User: I'd like to understand the surface of the GAF domain-containing protein that this three-helix minibinder covers, and what makes a binder better there. Here are the two starting sequences.
Target: MTDKLTNLSNAASLLWHALHSLAAPSNAVNWAGFYVLDPLAPGQLILGPFQGKVACQTIRFGRGVCGAAAATAETQLVRDVDAFPGHIACDGDSKSEIVVPIVAQGGKVVAIIDIDCAVLDGFDEVDQQWLEKLAALLAEGCDW
Starting binder: SPEEARKARIRGQIKGFLDGIDALIAEMRRILNDPNMSPQDKLKAGQQLLIAVLIKAMMAAKLQKEIGEDQDETIRKAEEAENILEQIKELVRQ

Co-folded model of the target and the binder:
């Protein structure tokens, strides 16, 4: 096992700079980072390492795109956040979003990868496939 | 021209990212190949290597759609790093 804070911090930085080195739509990413289980409040995520502007500090399971990923343990690939039922806008500039749950041994969601984009259709199945590989690596390798 | 200046800036950003991530990857590989490093230090380096290679492979897959450059080698290196990390995990468990 390795330290989750350093793993998540480096992953957020690498994701941000990789996406911003690409052309549109990836260079319109306006947030990339993690929420982790709140150690003081089960059923809630708390803001973890990230790149971008100020974000929501907490996310309840089942609420918004991030909460849906946490509650279902399934990736939420949202091409238009305004069409997502129950969307919670932490930043009004976000138009699309991908949220990938980090699921530890035993099926527990311990964190999520959350990436927002300021244009529609910012993410697709290529993003999903590789971010799910990253989520699995972090789930197995970090000290959750 | 404005267009040429924009292209040069974008090209510089791609090169800057690649130089930085490739330097990180090379250092992690050096640690993995150093017989004097502990199994735990190699596990840390392997984890960081795989994070870097997976994110580079994601970037490569996205670029392949946009530019048509062959990025299969970068994607293959992600698979190799995953196998190496599994081998290191087994050594640490012993």
């Amino acid at each position: 096992m390795t330290d989750k804070l350093t793993n998540l911090s480096n992953a957020a930085s690498l994701l941000w700079h990789a996406l911003h080195s690409l052309a549109a739509p990836s260079n319109a990413v306006n947030w990339a980072g993690f929420y982790v289980l709140d150690p003081l409040a089960p059923g809630q995520l708390i803001l973890g390492p990230f790149q971008g502007k100020v974000a929501c500090q907490t996310i309840r399971f089942g609420r918004g795109v991030c909460g849906a990923a946490a509650a279902t343990a399934e990736t939420q690939l949202v091409r238009d956040v305004d069409a997502f039922p129950g969307h919670i806008a932490c930043d009004g500039d976000s138009k699309s979003e991908i949220v990938v749950p980090i699921v530890a041994q035993g099926g527990k969601v311990v964190a999520i990868i959350d990436i927002d984009c300021a244009v529609l259709d910012g993410f697709d199945e290529v993003d999903q496939q590789w971010l799910e590989k990253l989520a699995a690596l972090l789930a197995e390798g970090c000290d959750w | 021209s404005p267009e040429e200046a924009r292209k040069a800036r974008i090209r510089g950003q791609i090169k800057g990212f690649l130089d930085g991530i490739d330097a990180l990857i090379a250092e992690m590989r050096r640690i993995l190949n150093d017989p004097n490093m502990s199994p735990q230090d190699k596990l840390k380096a392997g984890q960081q290597l795989l994070i870097a290679v997976l994110i580079k492979a994601m970037m490569a897959a996205k670029l392949q759609k946009e530019i048509g450059e062959d990025q299969d080698e970068t994607i293959r290196k992600a698979e190799e790093a995953e196998n190496i990390l599994e081998q290191i995990k087994e050594l640490v468990r012993q």
Which part of the target is covered?

Model: Mostly two target helices lying side by side. One runs from about Thr6 to Leu19 and offers Leu14, Leu15, Ala18 and Leu19; the other runs from about Glu125 to Gly141 and offers Trp130, Leu131, Leu134, Leu137 and Leu138. Nearby sit Leu22 and Ser26, plus charged residues: Asp124, Asp127, Lys133 and Glu140. So the surface is a greasy groove with a partly acidic rim. The binder's second helix does most of the covering, helped by its first. Structures and binding effects alike are computed here; nothing has been measured. Each round is compared with the parent, the best design so far.

User: The first round pairs A61V with K62Y in the binder's second helix. Ala61 rests on the target's Trp130. Lys62 lies along Leu19 and Leu22, hydrogen-bonds to Ser26 and forms a salt bridge with Asp127. What's the effect of A61V+K62Y on binding to the target?

Model: Negative, and strongly so by prediction; the parent stays. Val61 keeps Trp130. Tyr62 keeps Leu22 and hydrogen-bonds to Asp127, but the salt bridge and the Ser26 bond are gone, and neighbouring Leu63 loses Leu22. A bulky ring may simply fit badly at 62, though the pair can't show which substitution does the harm.

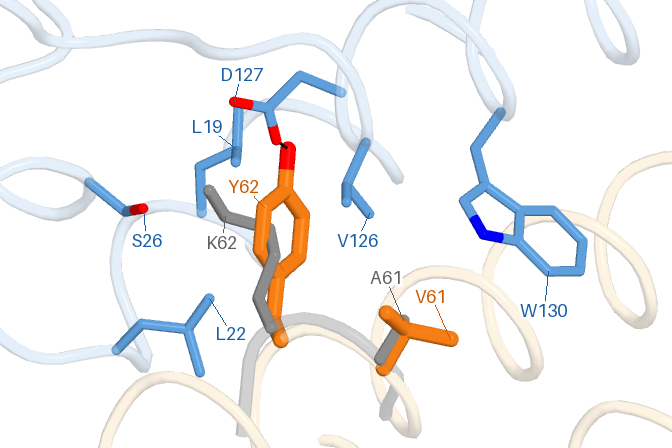
Close-up of A61V+K62Y, with the old side chains gray, the new ones orange and the target's residues, including Leu22, Asp127 and Trp130, blue. Each close-up shows one of several predicted models, with close polar atoms joined by dashes; some don't hold up in repeat predictions, and the text doesn't count them.

User: Next, M58F+E66F, also in the second helix. Met58 touches the target's Trp130 and Leu131, while Glu66 only grazes Ala23 and Ala24. How does M58F+E66F look for binding?

Model: Unremarkable, with predicted binding about unchanged, so the parent stays. Phe58 reaches further, to the target's Leu15, Leu19 and Asp127 as well as Trp130 and Leu131, and Phe66 settles against Leu22 and Pro25. Those added contacts bring no visible gain, and the contacts themselves don't explain why.

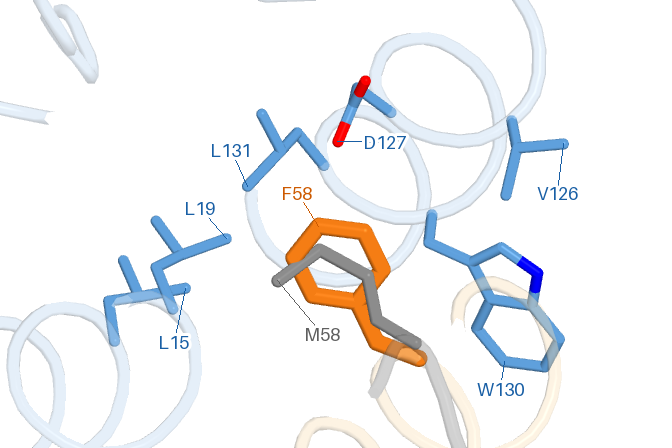
Close-up of M58F, with the target's Leu15, Leu19, Trp130 and Leu131 among the residues drawn.

User: Then K44H+E66Y. Lys44, near the start of the second helix, has only a glancing contact with the target's Thr2, and Glu66 is the same near-bystander as before. Tell me what K44H+E66Y does to affinity for the target.

Model: It leaves the predicted affinity roughly unchanged, and the parent stays. His44 now sits firmly against Thr2. Tyr66 meets Leu22 and Pro25 and hydrogen-bonds to Ser26, and the binder's Met58 picks up Leu15. Perhaps contacts at this edge of the interface are worth little.

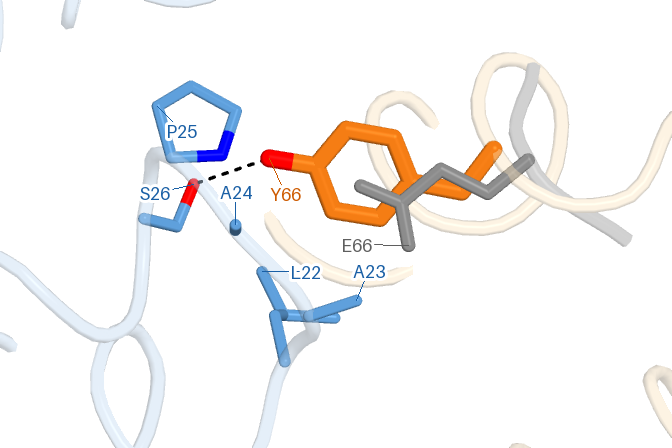
Close-up of E66Y, with the target's Leu22, Pro25 and Ser26 among the residues drawn.

User: The following round is L50M+L54Y, in the middle of the second helix. Leu50 touches the target's Leu137; Leu54 spans Trp130, Lys133, Leu134 and Leu137. What does L50M+L54Y do to the binder's affinity for the target?

Model: Raises it, by prediction, so this design becomes the parent. Met50 still touches Leu137, and Tyr54 covers the same four residues as the leucine did. The one new contact is the binder's Lys44 against Thr2. An aromatic ring beside Trp130 may suit the spot better than leucine, but that is an inference, and the two substitutions aren't separated.

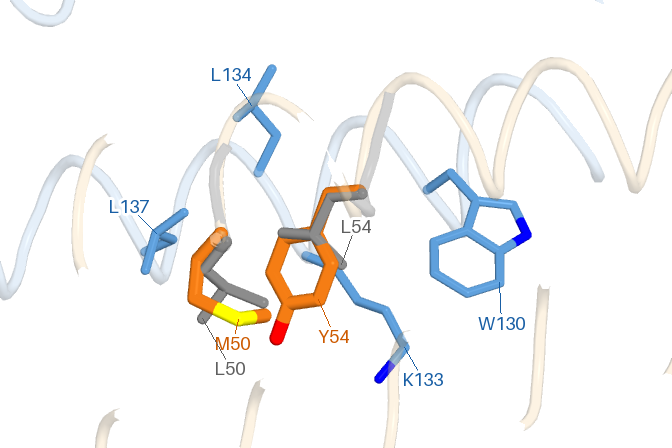
Close-up of L50M+L54Y, with the target's Trp130, Lys133, Leu134 and Leu137.

User: From that new parent comes F17M+Y54F. Phe17, in the first helix, touches the target's His17 and Ala18, and Tyr54 has the four contacts you just described. What's the effect of F17M+Y54F on binding to the target?

Model: Neutral, or close to it, in the prediction; the parent is kept. Met17 holds His17 and Ala18 and adds Ser21. Phe54 keeps Trp130, Lys133 and Leu137 but drops Leu134. Around them, Ile14 gains Leu22, while Ile21 loses Leu14, Gln47 loses Thr2 and Met59 loses Leu22. Both positions stay nonpolar in the main, and 54 keeps its ring, which may be why little changes.

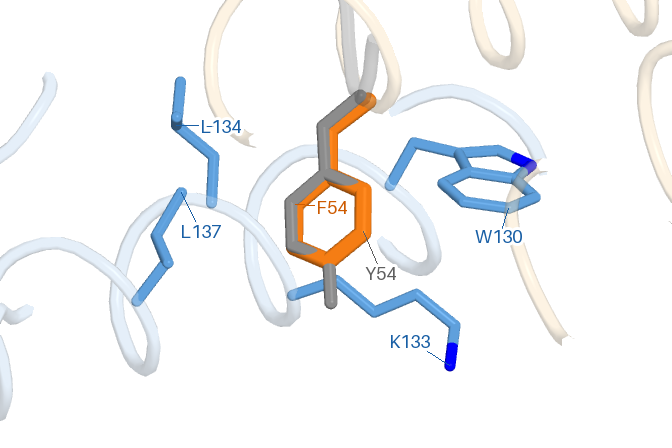
Close-up of Y54F, with the target's Trp130, Lys133, Leu134 and Leu137.

User: Now K62W+L63Y. Lys62 touches the target's Leu19, Leu22 and Asp127, with its hydrogen bond to Ser26 and salt bridge to Asp127. Leu63 rests on Leu22. How does K62W+L63Y look for binding?

Model: Poor; binding is predicted to deteriorate sharply, and the parent stands. Trp62 keeps Leu22 and Asp127, with a hydrogen bond to Asp127, but Tyr63 finds no lasting contact. Further off, Ile55 loses Leu134 and the salt bridge from the binder's Glu82 to the target's Lys133 disappears. As with tyrosine, a large ring at 62 is a plausible culprit, yet here too it comes with a partner.

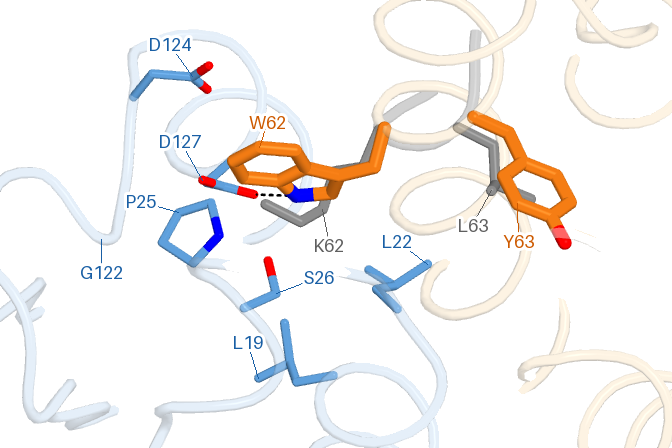
Close-up of K62W+L63Y, with the target's Leu19, Leu22, Ser26 and Asp127 among the residues drawn.

User: Two glutamines change next: Q40E+Q47E. The side chain of Gln40 hydrogen-bonds to the backbone of the target's Met1. Gln47 touches Thr2, Leu137 and Gly141, and its side chain hydrogen-bonds to the backbone of Leu137. Tell me what Q40E+Q47E does to affinity for the target.

Model: Leaves it about where it was, according to the prediction, so the parent remains. Glu40 makes no stable contact, and Glu47 keeps only Leu137 and Gly141. Both hydrogen bonds vanish without a clear penalty, which suggests neither contributes much.

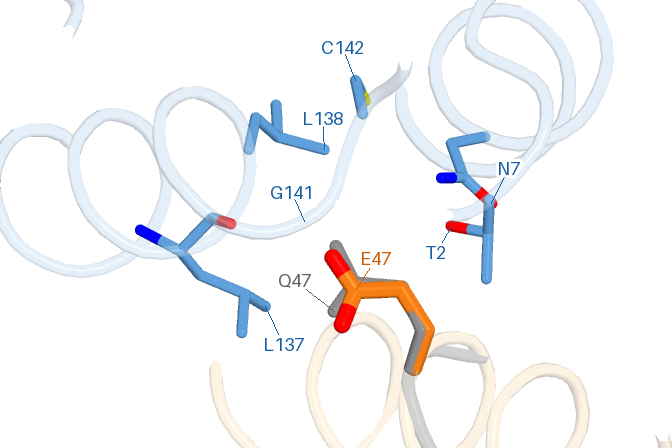
Close-up of Q47E, with the target's Thr2, Leu137 and Gly141 among the residues drawn.

User: Then two small residues grow: A52Y+A57Q. Ala52 just brushes the target's Leu14, and Ala57 lies against Trp130. What does A52Y+A57Q do to the binder's affinity for the target?

Model: Lowers it, in the prediction, and the parent stays. Tyr52 now sits squarely on Leu14, and Gln57 still touches Trp130. Elsewhere Phe17 gains Leu14, Ile21 loses it, and Ile55 lets go of Leu134. Crowding is a reasonable guess, since both new side chains are much larger than alanine, but the blame can't be divided between them.

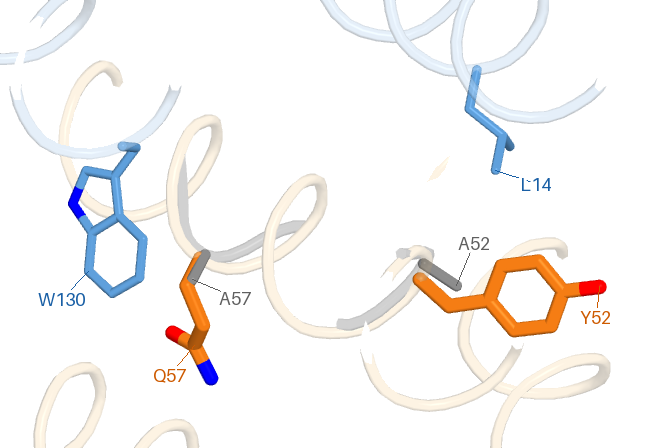
Close-up of A52Y+A57Q, with the target's Leu14 and Trp130.

User: A single substitution now, M58Q. In this parent Met58 touches the target's Leu15, Leu19, Trp130 and Leu131. What's the effect of M58Q on binding to the target?

Model: Neutral, as far as the prediction can tell; no change of parent. Gln58 gives up Leu15 and Leu19, holds Trp130 and Leu131, and both touches and hydrogen-bonds to Asp127. Nearby, Leu43 takes over Thr2 from Gln47. The new polar contact may offset the lost greasy ones.

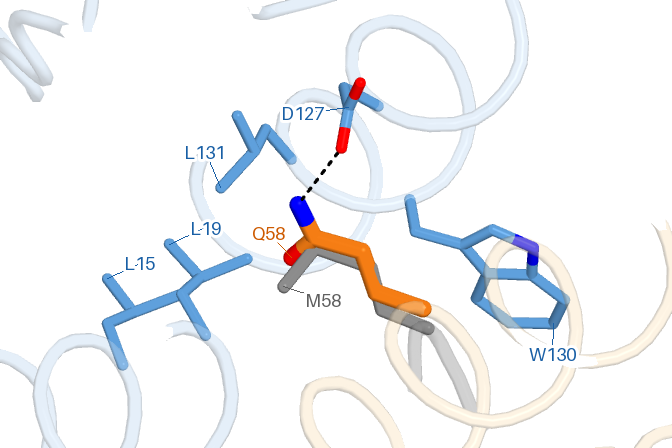
Close-up of M58Q, with the target's Leu15, Leu19, Asp127, Trp130 and Leu131.

User: Next comes I51M+L63F. Ile51 sits among the target's Asn7, Ala11, Leu134 and Leu138, and Leu63 rests on Leu22. How does I51M+L63F look for binding?

Model: Unremarkable: predicted binding is much the same, and the parent holds. Met51 keeps all four neighbours and adds Asn10 and Leu137, while Phe63 merely skims Leu22. Gln13 gains a side-chain hydrogen bond to the backbone of Ser21, Ile14 gains Leu22, and Gln47 loses Thr2. Swapping one nonpolar side chain for another seems to be tolerated at both places.

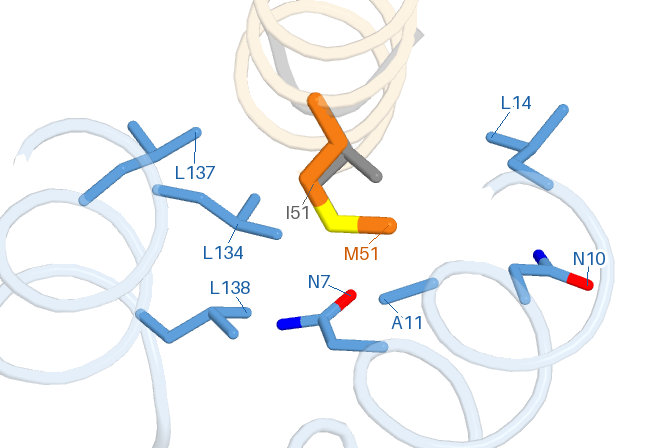
Close-up of I51M, with the target's Asn7, Ala11, Leu134 and Leu138 among the residues drawn.

User: Back to the first helix with F17K, on its own. Phe17 touches the target's His17 and Ala18. Tell me what F17K does to affinity for the target.

Model: Lowers it, by prediction, so the parent is retained. Lys17 touches only Ser21. Lys44 and Gln47 both lose Thr2, and Met59 loses Leu22. A charged side chain is probably a poor replacement for a nonpolar ring here.

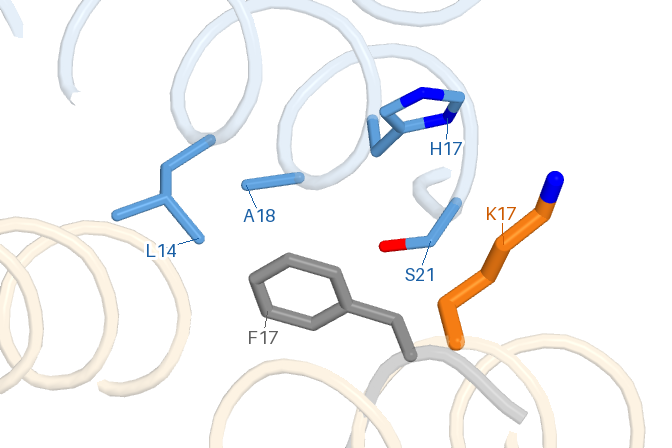
Close-up of F17K, with the target's Leu14, His17, Ala18 and Ser21.

User: Then I21A+L85N. Ile21, in the first helix, touches the target's Leu14; Leu85, in the third, barely reaches Leu137. What does I21A+L85N do to the binder's affinity for the target?

Model: Nothing meaningful; the predicted affinity holds roughly steady, and so does the parent. Ala21 is too short to keep a lasting contact, and Asn85 is as marginal as the leucine was. Phe17 now touches Leu14, which may make up for the loss at 21.

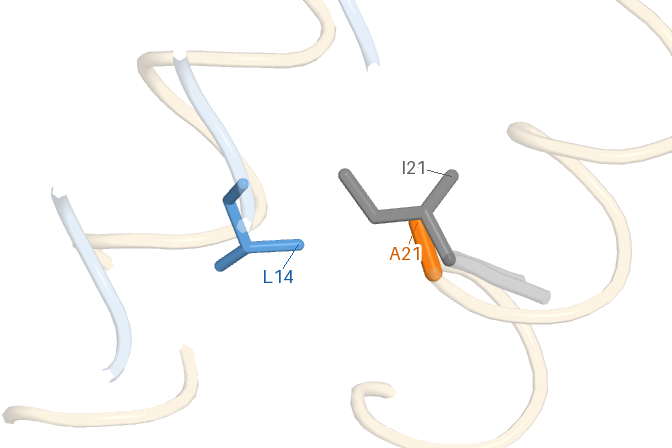
Close-up of I21A, with the target's Leu14.

User: Now Q47V+M58L. Gln47 has Thr2, Leu137 and Gly141 on the target, plus its side-chain bond to the backbone of Leu137. Met58 touches Leu15, Leu19, Trp130 and Leu131. What's the effect of Q47V+M58L on binding to the target?

Model: Positive, in the prediction, and this design becomes the parent. Val47 keeps only Gly141, and Leu58 touches Asp127, Trp130 and Leu131. In return Leu43 reaches Met1 and Thr2, and Ile51 gains Leu137. Trading polar glutamine for valine may suit this greasy surface, but the direct contacts don't settle it, nor do they say which substitution matters.

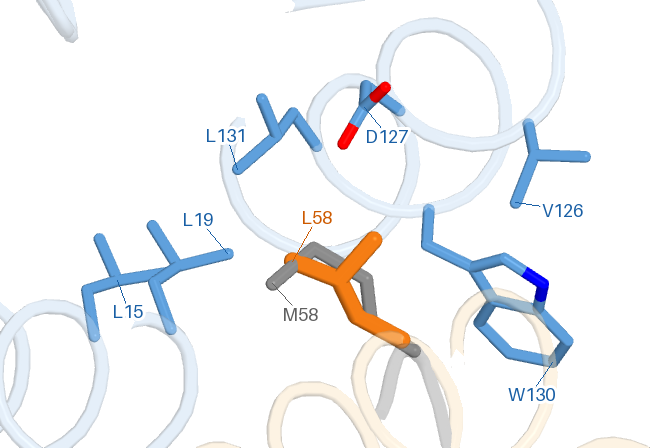
Close-up of M58L, with the target's Leu15, Leu19, Asp127, Trp130 and Leu131 among the residues drawn.

User: On the new parent, K65A alone. Lys65, toward the end of the second helix, forms a salt bridge with the target's Asp124. How does K65A look for binding?

Model: Poor; binding is predicted to weaken, and the parent stays. Ala65 touches nothing steadily. Ile14 also loses Ser21, and Ala78 loses Trp130. The likely reason is the missing positive charge opposite Asp124.

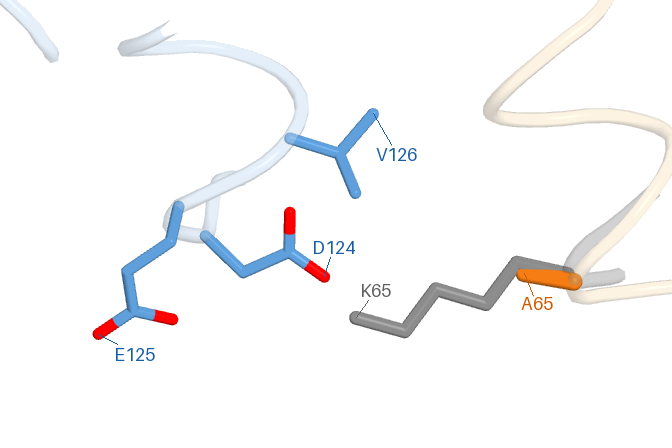
Close-up of K65A, with the target's Asp124, Glu125 and Val126.

User: Next, Y54K+I75P. Tyr54 covers the target's Trp130, Lys133, Leu134 and Leu137, and Ile75, in the third helix, touches Trp130. Tell me what Y54K+I75P does to affinity for the target.

Model: Lowers it, and by a large margin in the prediction; the parent is unchanged. Lys54 keeps only Lys133, a residue of like charge, while Pro75 still touches Trp130. Ile14 loses Ser21, Leu58 loses Asp127, and Glu66 loses a hydrogen bond to Ser26. Proline also tends to disrupt helices, so either substitution could be costly.

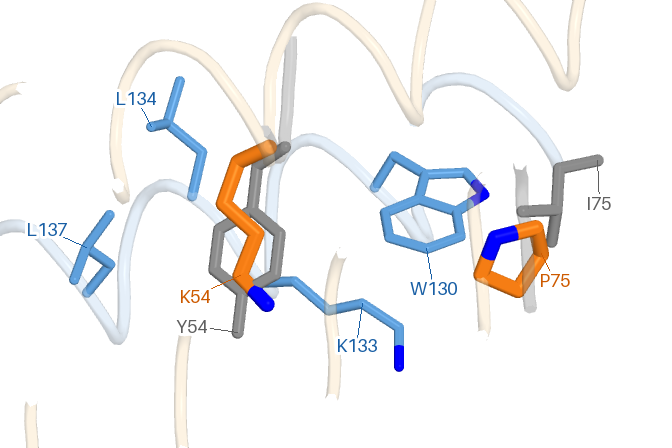
Close-up of Y54K+I75P, with the target's Trp130, Lys133, Leu134 and Leu137.

User: The opposite charge follows at the same place: Q40I+Y54D. Gln40 again has its side-chain bond to the backbone of the target's Met1, and Tyr54 its four contacts. What does Q40I+Y54D do to the binder's affinity for the target?

Model: Lowers it, the prediction says, so the parent stays. Ile40 has no stable contact. Asp54 keeps Lys133, Leu134 and Leu137 but loses Trp130; Ile51 drops Leu137 and Leu58 drops Asp127. Losing the ring may outweigh any attraction to Lys133. Q40E gave up the same bond to Met1 without clear harm, so suspicion falls on 54, without proof.

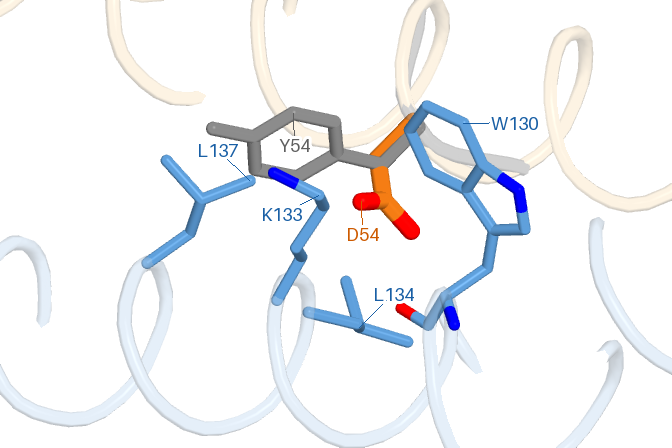
Close-up of Y54D, with the target's Trp130, Lys133, Leu134 and Leu137.

User: Then K56D, a single substitution. Lys56 is in the second helix but has no steady contact with the target. What's the effect of K56D on binding to the target?

Model: Positive, by prediction, and it is carried forward as the new parent. Asp56 doesn't touch the target either. The shifts are indirect: Phe17 swaps His17 and Ala18 for Leu22, Met59 gains Leu19, Ala61 gains Trp130, and Ile14 loses Ser21. The credit belongs to K56D, as nothing else changed, but the contacts don't explain how it helps.

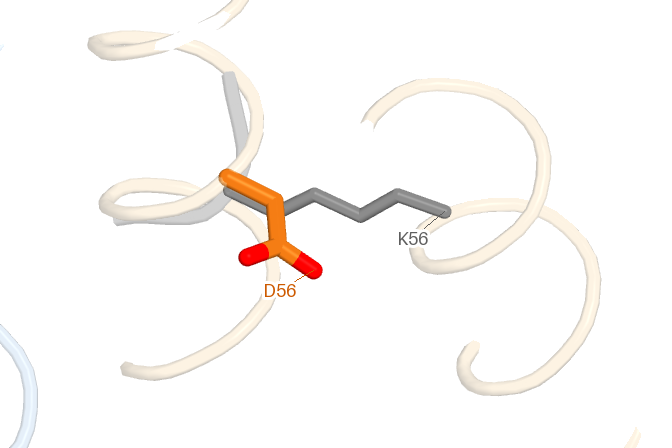
Close-up of K56D, where no target residue is close enough to be drawn.

User: From there, F17L+A78I. Phe17 now touches the target's Leu22, and Ala78, in the third helix, touches Trp130. How does F17L+A78I look for binding?

Model: Unremarkable, with predicted binding about level and the parent kept. Leu17 makes no lasting contact, while Ile78 stays on Trp130. Ile55 gains Leu134, Tyr54 loses it, and Lys89 comes to rest against Glu140. Position 17 seems to accept a smaller side chain as long as it is nonpolar.

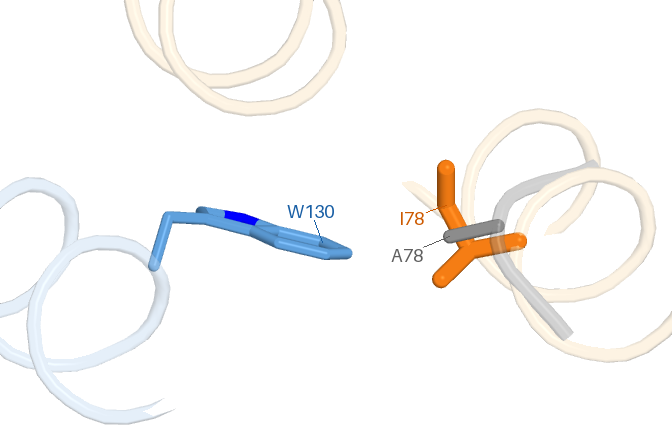
Close-up of A78I, with the target's Trp130.

User: And K62L, with no partner this time. Lys62 touches the target's Leu22 and Asp127, hydrogen-bonds to Ser26 and pairs with Asp127. Tell me what K62L does to affinity for the target.

Model: Leaves it roughly unchanged, in the prediction, so the parent stays. Leu62 touches Leu22 and Val126, and Lys65 no longer rests against Asp124. Greasy contact may make up for the lost charge. That makes the bulk of tyrosine and tryptophan a likelier problem at 62 than the missing salt bridge.

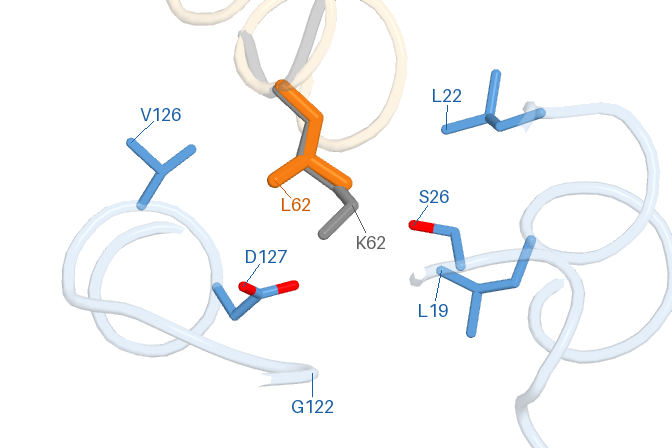
Close-up of K62L, with the target's Leu22, Ser26, Val126 and Asp127 among the residues drawn.

User: Which design stands at the end, and how does it compare with the start?

Model: The parent from the K56D round. It carries L50M, L54Y, Q47V, M58L and K56D, and is predicted to bind far better than the starting design. Whether it truly binds is unknown.
Final binder: SPEEARKARIRGQIKGFLDGIDALIAEMRRILNDPNMSPQDKLKAGVQLMIAVYIDALMAAKLQKEIGEDQDETIRKAEEAENILEQIKELVRQ

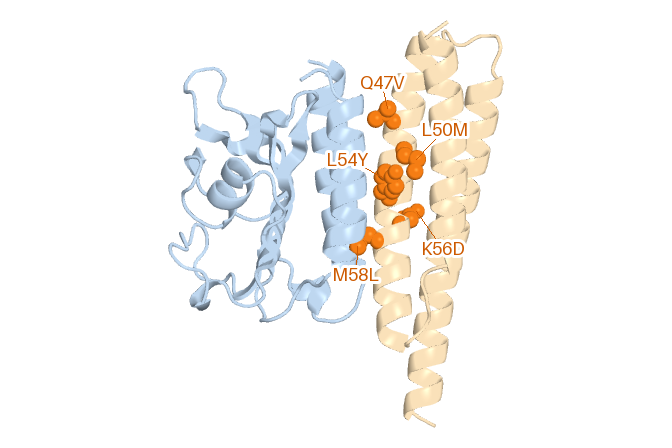
The whole final complex, with the target pale blue, the binder pale orange and the side chains that differ from the start shown as orange spheres.

User: So what does this target want from a binder?

Model: The predictions favor a mostly nonpolar second helix laid along the groove. Trp130 is the hub: the binder's Tyr54, Ala57, Leu58, Ala61, Thr74, Ile75 and Ala78 all touch it. Position 54 favors an aromatic ring; tyrosine and phenylalanine score alike, while lysine and aspartate come out worse, each alongside another change. Position 51 wants a nonpolar side chain against Ala11, Leu134 and Leu138, and methionine serves about as well as isoleucine. Position 58 is forgiving, with leucine present in the best design.

At the acidic rim, keep a lysine at 65 to face Asp124, since alanine is predicted to weaken binding. At 62, lysine or leucine will do, but avoid large aromatics, which fared badly both times, though never alone. Position 17 should stay nonpolar, not charged. Be wary of enlarging the alanines at 52 and 57, where the evidence is one joint round. And don't judge by contacts alone: extra ones at 66 brought no clear gain, while K56D helped in the prediction without touching the target.